Scientist: The target is a YfcL family protein from Gammaproteobacteria. Its site is mostly helical, with nonpolar side chains and glycines flanked by acidic residues.

The target sequence is MLNLEQLSDTAQEYFDGFVVNGTDDELFASGYLRGHVDLVVGTAMLEHTELTLDEVVENITSSVNKAIRNGELEQDDIKAVNTVLNSLLVHVSK

The starting design, a 90-residue minibinder, is SYYENKYKGLPDEEIKLEAVIDFGELMIKIYKKGRIVRVALAKLKKMAEEGIDDEEKIDELIEEAEEGKEELEEAIEEFEEVMEYMEEVQ

Modelled complex:
């Protein structure tokens, strides 16, 4: 059974690692992705939606891809975001 | 304010969850606007280093940086406002 609060804490700890020694791209991507994670987790908790890890991962990915389709990010930004997103997904899947 | 009206009358636990969602939206905005400002400033620095004296392009980049900074400051003020309400529901 997935604990959404624990997942959010795990993601936050991972993102905090970029704050001290991250590149500019990593700092941007981590803060941007943290917002998307908070939207997905907060919405699920407010609506009392039970999600599996795979469903949370899919929802975060979908939220980011929607922003990309809406033209919110330049190509270099997209690369930075996708790189950190993939790393996050590996980290939380352990 | 907007957040004052939004949270008015909500139970403390509901305010906490709404605030998480609001923080998520504001975080996305803050980092996106901050990126715009830094990119504009980096372009200005590169033009200066290369000796490029295109007054129209320089003015355009300054305006982009100033607009982005203003939007960033507004988003940070909103973030701080939500933080204050979160402190009240502890």
């Amino acid at each position: 059974m997935l604990n959404l609060e624990q997942l959010s804490d795990t993601a936050q700890e991972y993102f905090d690692g970029f704050v001290v020694n991250g590149t500019d791209d990593e700092l941007f991507a981590s803060g941007y992705l943290r917002g998307h994670v908070d939207l997905v987790v907060g919405t699920a908790m407010l609506e009392h939606t039970e999600l599996t890890l795979d469903e949370v991962v899919e929802n975060i990915t979908s939220s980011v891809n929607k922003a990309i389709r809406n033209g919110e990010l330049e190509q270099d930004d997209i690369k930075a975001v996708n790189t950190v997103l993939n790393s996050l997904l590996v980290h939380v899947s352990k | 304010s907007y957040y004052e009206n939004k949270y008015k009358g909500l139970p403390d636990e509901e305010i906490k969850l709404e605030a998480v969602i609001d923080f998520g939206e504001l975080m996305i905005k803050i980092y996106k606007k901050g990126r715009i400002v830094r990119v504009a400033l980096a372009k200005l620095k590169k033009m200066a280093e290369e000796g490029i004296d295109d007054e129209e392009k320089i003015d355009e980049l300054i305006e982009e940086a100033e607009e982005g900074k203003e939007e960033l400051e507004e988003a940070i003020e909103e973030f701080e406002e939500v933080m204050e309400y979160m402190e009240e529901v502890q």

Colleague: Every structure and every effect on binding that we discuss is computed, not measured. The binder lays its second helix along the site. Each mutant is compared with the parent, meaning the best design so far.

Scientist: Binder Arg35 forms salt bridges with target Asp25 and Asp77 and rests against Phe28. What does R35H do?

Colleague: It is expected to reduce affinity. The mutant cannot be placed reliably on the target, but histidine, shorter and mostly neutral, is probably a poor partner for those aspartates.

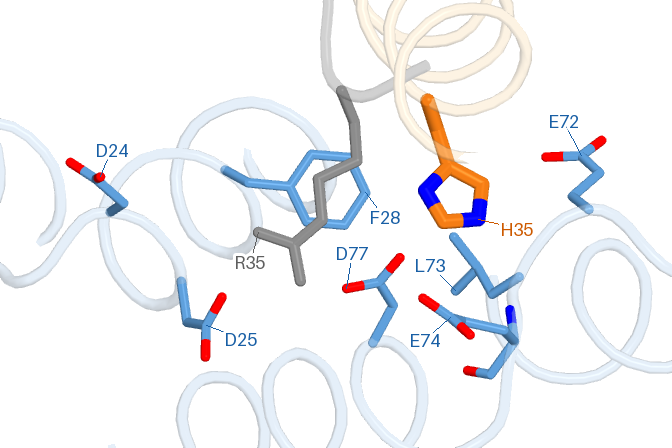
R35H near target Asp25, Phe28 and Asp77, with the old side chain gray, the new one orange and target residues blue. The close-ups each come from a single predicted structure, whose polar contacts are dashed; a bond that most other predictions lack is treated as absent in the text.

Scientist: And R38Y? Binder Arg38 only grazes target Asp24.

Colleague: That is predicted to weaken binding greatly, and no dependable model of the complex emerges. Losing a positive charge near an acid may matter, though so slight a contact hardly explains the size of the effect.

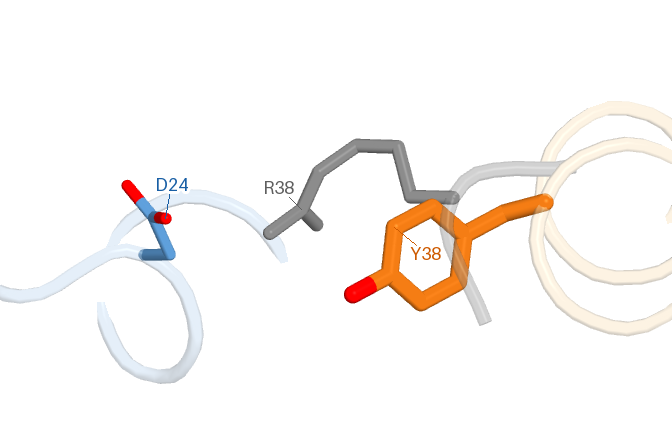
R38Y beside target Asp24.

Scientist: Binder Ile21 sits against target Gly42, Thr43 and Leu46. How does I21Q fare?

Colleague: It is expected to hurt, so the starting design remains the parent. The mutant's placement is uncertain. Polar glutamine is presumably less suited than isoleucine to covering this largely nonpolar patch.

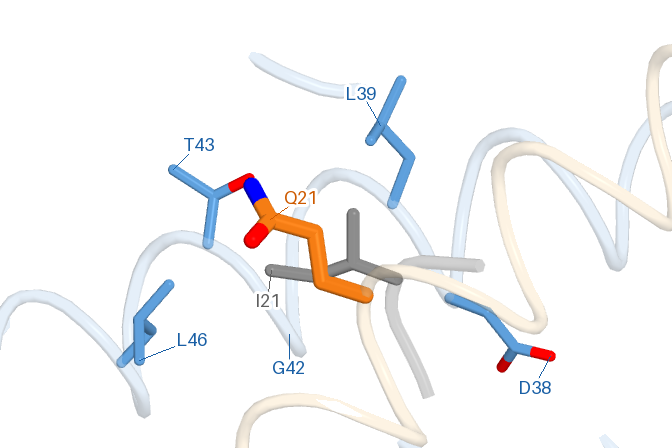
I21Q facing target Gly42, Thr43 and Leu46.

Scientist: What about M27Y+Y31F? Binder Met27 touches target Gly35, while binder Tyr31 covers target Phe28, Gly31 and Tyr32.

Colleague: The pair is expected to enhance affinity, and this mutant becomes the parent. Binder Tyr27 leans on target Arg34 and hydrogen-bonds to it, binder Phe31 keeps target Phe28 and Gly31, and binder Val20 picks up target Gly42. The gain could come from the new contacts or the less polar ring at position 31, but neither mutation can be credited alone.

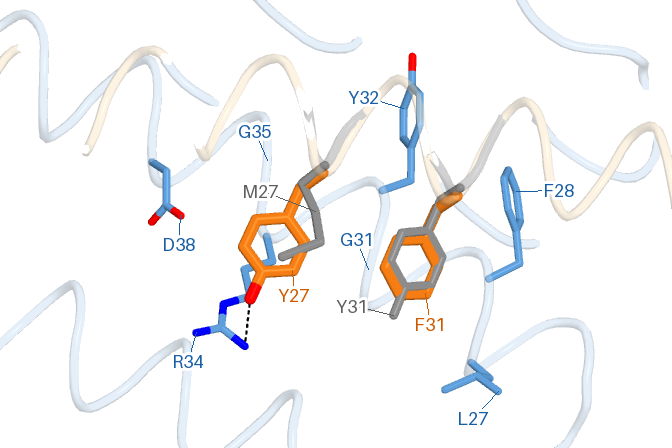
M27Y+Y31F with target Phe28, Gly31, Tyr32, Arg34 and Gly35.

Scientist: Y27R then replaces the tyrosine that bonds to target Arg34. What follows?

Colleague: Predicted affinity hardly moves, and the parent stays. Binder Arg27 touches target Arg34 and Gly35 and forms a salt bridge with Asp38, with small packing shifts elsewhere. Repulsion from the similarly charged Arg34 may cancel the benefit of that bridge.

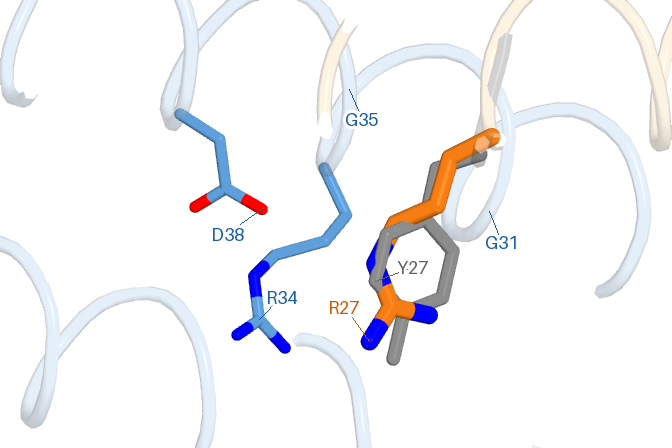
Y27R near target Arg34, Gly35 and Asp38.

Scientist: Binder Val39 has no lasting contact with the target. What happens with V39K?

Colleague: It is predicted to strengthen binding and is carried forward. Lys39 forms salt bridges with target Glu74, Asp76 and Asp77, and binder Arg35 gains one with Asp76. A long, positive side chain seems to exploit an acidic cluster to which valine offers nothing.

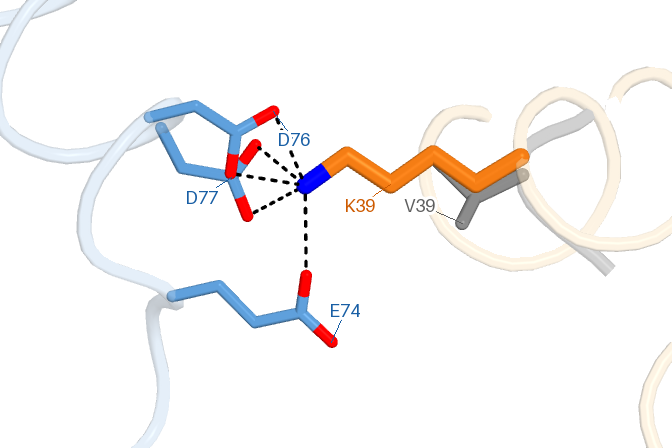
V39K beside target Glu74, Asp76 and Asp77.

Scientist: Suppose K39L puts leucine in place of the lysine paired with that cluster.

Colleague: A large drop in affinity is expected. Leu39 makes no persistent contact, and the bridges from binder Lys32 to target Glu72 and from binder Arg35 to target Asp76 also disappear. Taken together with valine, this suggests that the position needs charge more than bulk.

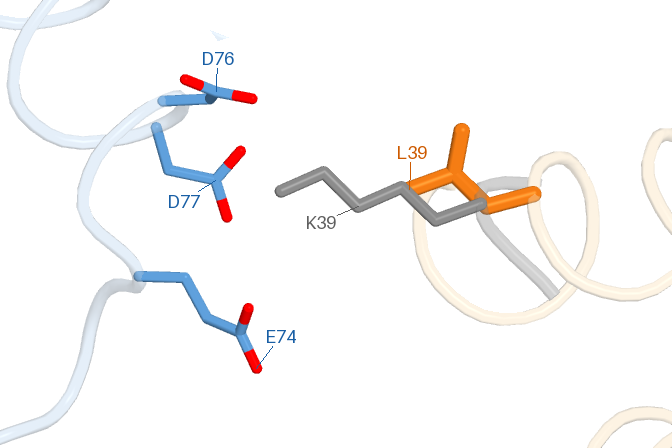
K39L beside target Glu74, Asp76 and Asp77.

Scientist: Binder Ile28 nestles among target Tyr32, Gly35, His36 and Leu39. What does I28E do?

Colleague: It is expected to hurt badly. Glu28 hydrogen-bonds to both the side chain and backbone of target His36 but loses Leu39, and binder Val20 leaves target Gly42. Those bonds probably cannot repay the cost of stripping water from a charged group.

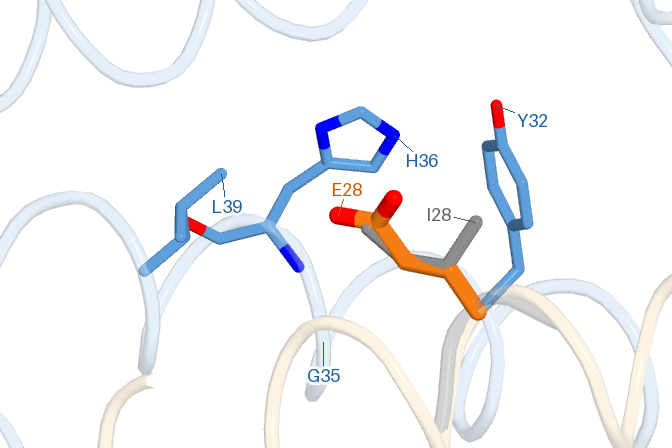
I28E among target Tyr32, Gly35, His36 and Leu39.

Scientist: In the current parent, binder Tyr27 lies against target Arg34 and Gly35, and binder Arg38 forms a salt bridge with target Asp24. What about Y27Q+R38H?

Colleague: Binding is predicted to stay about the same, so neither is kept. Gln27 touches target Gly35 and hydrogen-bonds to the backbone of Gly31, while His38 only brushes target Asp24. The new bond may offset the lost bridge, or both changes may matter little.

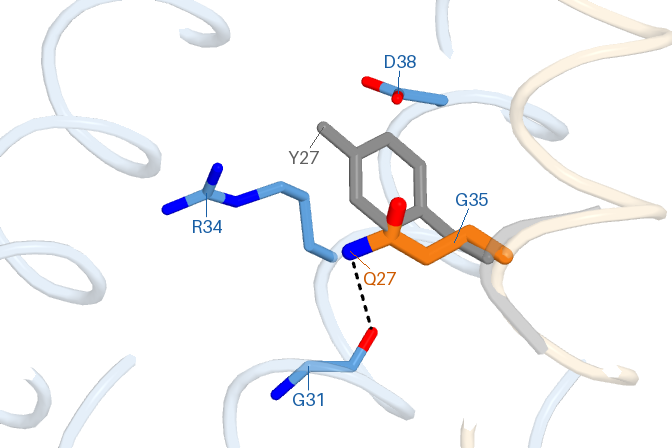
Y27Q near target Gly31, Arg34 and Gly35.

Scientist: F23R changes binder Phe23, which makes no consistent contact with the target. How does it compare?

Colleague: It is expected to help, and it joins the parent. Arg23 forms a salt bridge with target Asp38, the likely source of the gain. Elsewhere, binder Lys16 pairs with target Glu5 and binder Lys32 meets target Tyr32, while binder Glu25 loses target Leu39.

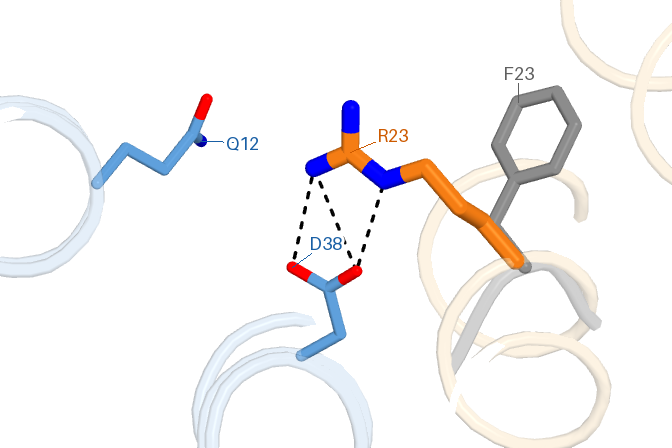
F23R with target Gln12 and Asp38.

Scientist: Binder Val20 rests on target Asp38. What comes of V20L?

Colleague: No real change in affinity is expected, so valine stays. Leu20 reaches target Val41 and Gly42 as well as Asp38, but the wider coverage apparently adds little.

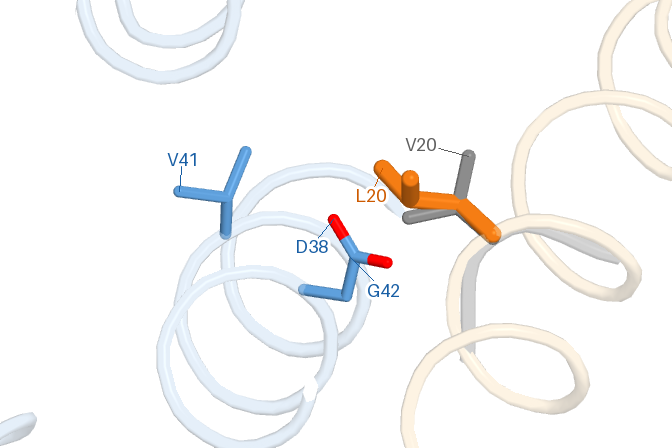
V20L facing target Asp38, Val41 and Gly42.

Scientist: And R23Y+I28L? Binder Arg23 pairs with target Asp38, and binder Ile28 contacts target Tyr32, Gly35, His36 and Leu39.

Colleague: Together they are predicted to weaken binding sharply, leaving no trustworthy arrangement to inspect. Tyrosine cannot make the salt bridge, and leucine branches differently from isoleucine, so either or both could be responsible.

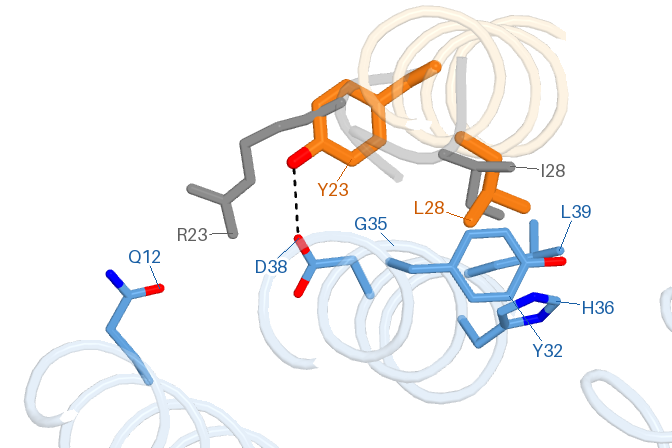
R23Y+I28L with target Tyr32, Gly35, His36, Asp38 and Leu39.

Scientist: Binder Lys32 touches target Tyr32 and forms a salt bridge with Glu72 in a target loop. What does K32N do?

Colleague: It is expected to make little difference and is not adopted. Asn32 keeps the Tyr32 contact without the bridge, and binder Arg35 loses its link to target Asp76. These particular charge pairs seem dispensable, perhaps because water competes well for them.

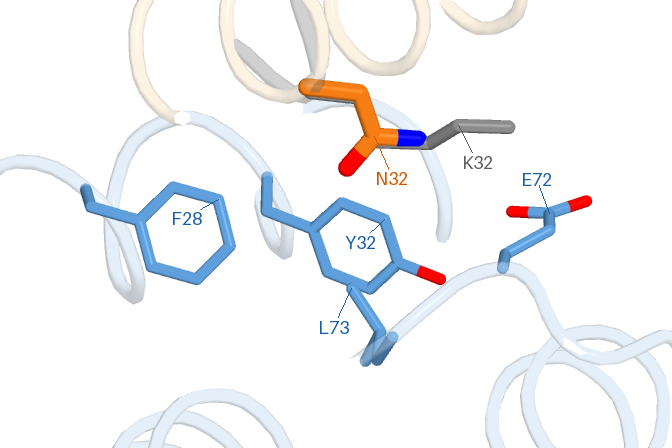
K32N near target Tyr32 and Glu72.

Scientist: What about L17Y, where binder Leu17 lies against target Met45 and Leu46?

Colleague: Predicted binding is essentially unchanged, and leucine remains. Tyr17 covers the same residues, suggesting that either side chain supplies enough nonpolar surface.

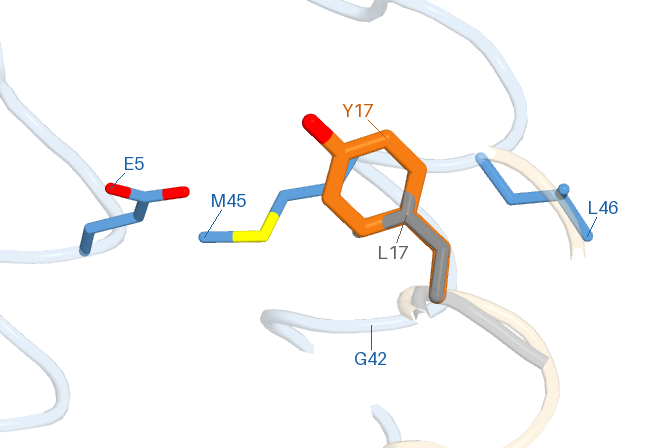
L17Y beside target Met45 and Leu46.

Scientist: V20M returns to the binder valine that touches target Asp38. How does methionine do?

Colleague: About as well as the parent in predicted affinity, so it is not kept. Like leucine, Met20 adds target Val41 and Gly42. The position appears to accept larger nonpolar residues without rewarding them.

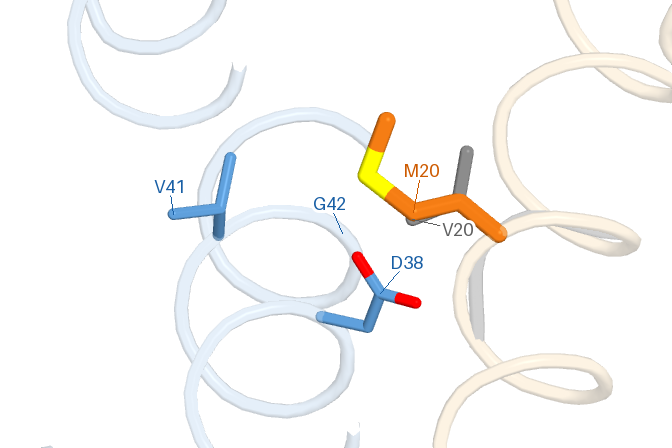
V20M facing target Asp38, Val41 and Gly42.

Scientist: R23K+G24A alters binder Arg23, the partner of target Asp38, and binder Gly24, which just skims target Gly35, Asp38 and Leu39. What is the result?

Colleague: This mutant is expected to reduce affinity greatly. Lys23 holds no stable contact, while Ala24 presses on target Asp38 and Leu39. Binder Ile21 and Tyr27 gain contacts, but binder Lys16, Leu17 and Val20 lose target Glu5, Met45 and Asp38, respectively. Lysine may lack arginine's reach, or the added methyl may nudge the helix aside; the pair cannot tell us which.

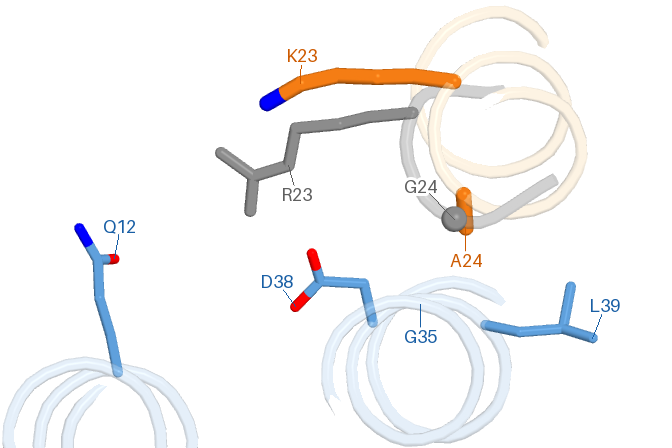
R23K+G24A with target Gly35, Asp38 and Leu39.

Scientist: What if R23A alone replaces the arginine bridging to target Asp38?

Colleague: Much weaker binding is predicted. Ala23 has no lasting contact, though binder Glu25 regains target Leu39. As a single mutation, this supports the inference that arginine's salt bridge matters in its own right.

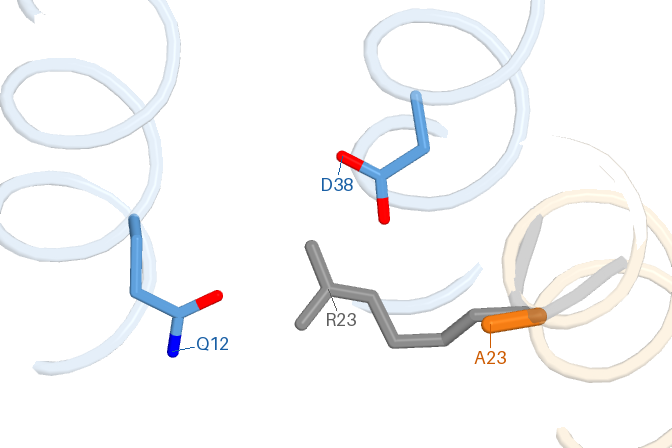
R23A with target Gln12 and Asp38.

Scientist: Binder Ile21 covers target Gly42, Thr43 and Leu46, and binder Phe31 covers target Phe28, Gly31 and Tyr32. How does I21S+F31L fare?

Colleague: It is expected to hurt severely. Ser21 retains only target Gly42, whereas Leu31 keeps the ring's partners. Binder Val20 loses target Asp38 and binder Arg35 loses target Asp76, although binder Lys39 settles against target Glu74. Lost nonpolar packing at position 21 would fit with I21Q, but F31L may contribute too.

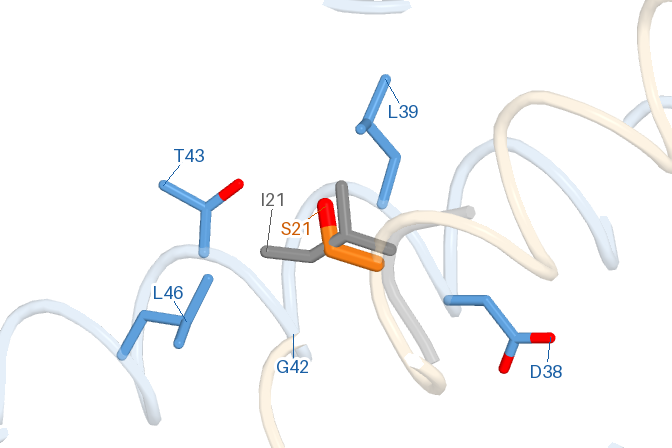
I21S facing target Gly42, Thr43 and Leu46.

Scientist: Which design comes out best overall?

Colleague: The one carrying F23R+M27Y+Y31F+V39K, which is predicted to bind far more strongly than the starting design.

Its sequence is SYYENKYKGLPDEEIKLEAVIDRGELYIKIFKKGRIVRKALAKLKKMAEEGIDDEEKIDELIEEAEEGKEELEEAIEEFEEVMEYMEEVQ

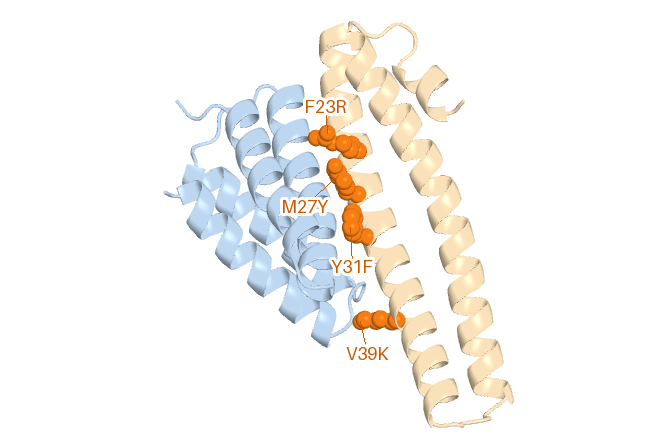
The whole final complex, with the target pale blue, the binder pale orange and the side chains that differ from the start as orange spheres.

Scientist: So what does this target want from a binder?

Colleague: The predictions favor a helix with a nonpolar face and well-placed positive charges. Binder Ile21, Ile28 and Phe31 cover the target helix around Gly42, Gly35 and Gly31, where the absence of side chains allows a close approach. Arginine is favored at binder position 23, opposite target Asp38, while binder Arg35 and Lys39 serve the acidic patch of target Asp25, Glu74, Asp76 and Asp77.

Binder positions 17, 20, 27 and 32 look more forgiving, and extra contacts at 20 bring no predicted gain. The changes to avoid are polar residues at 21, an acid at 28, loss of the positive side chains at 23, 35 or 39, and tyrosine at 38. Keeping binder Gly24 is prudent too, although the evidence there comes only from a double mutant.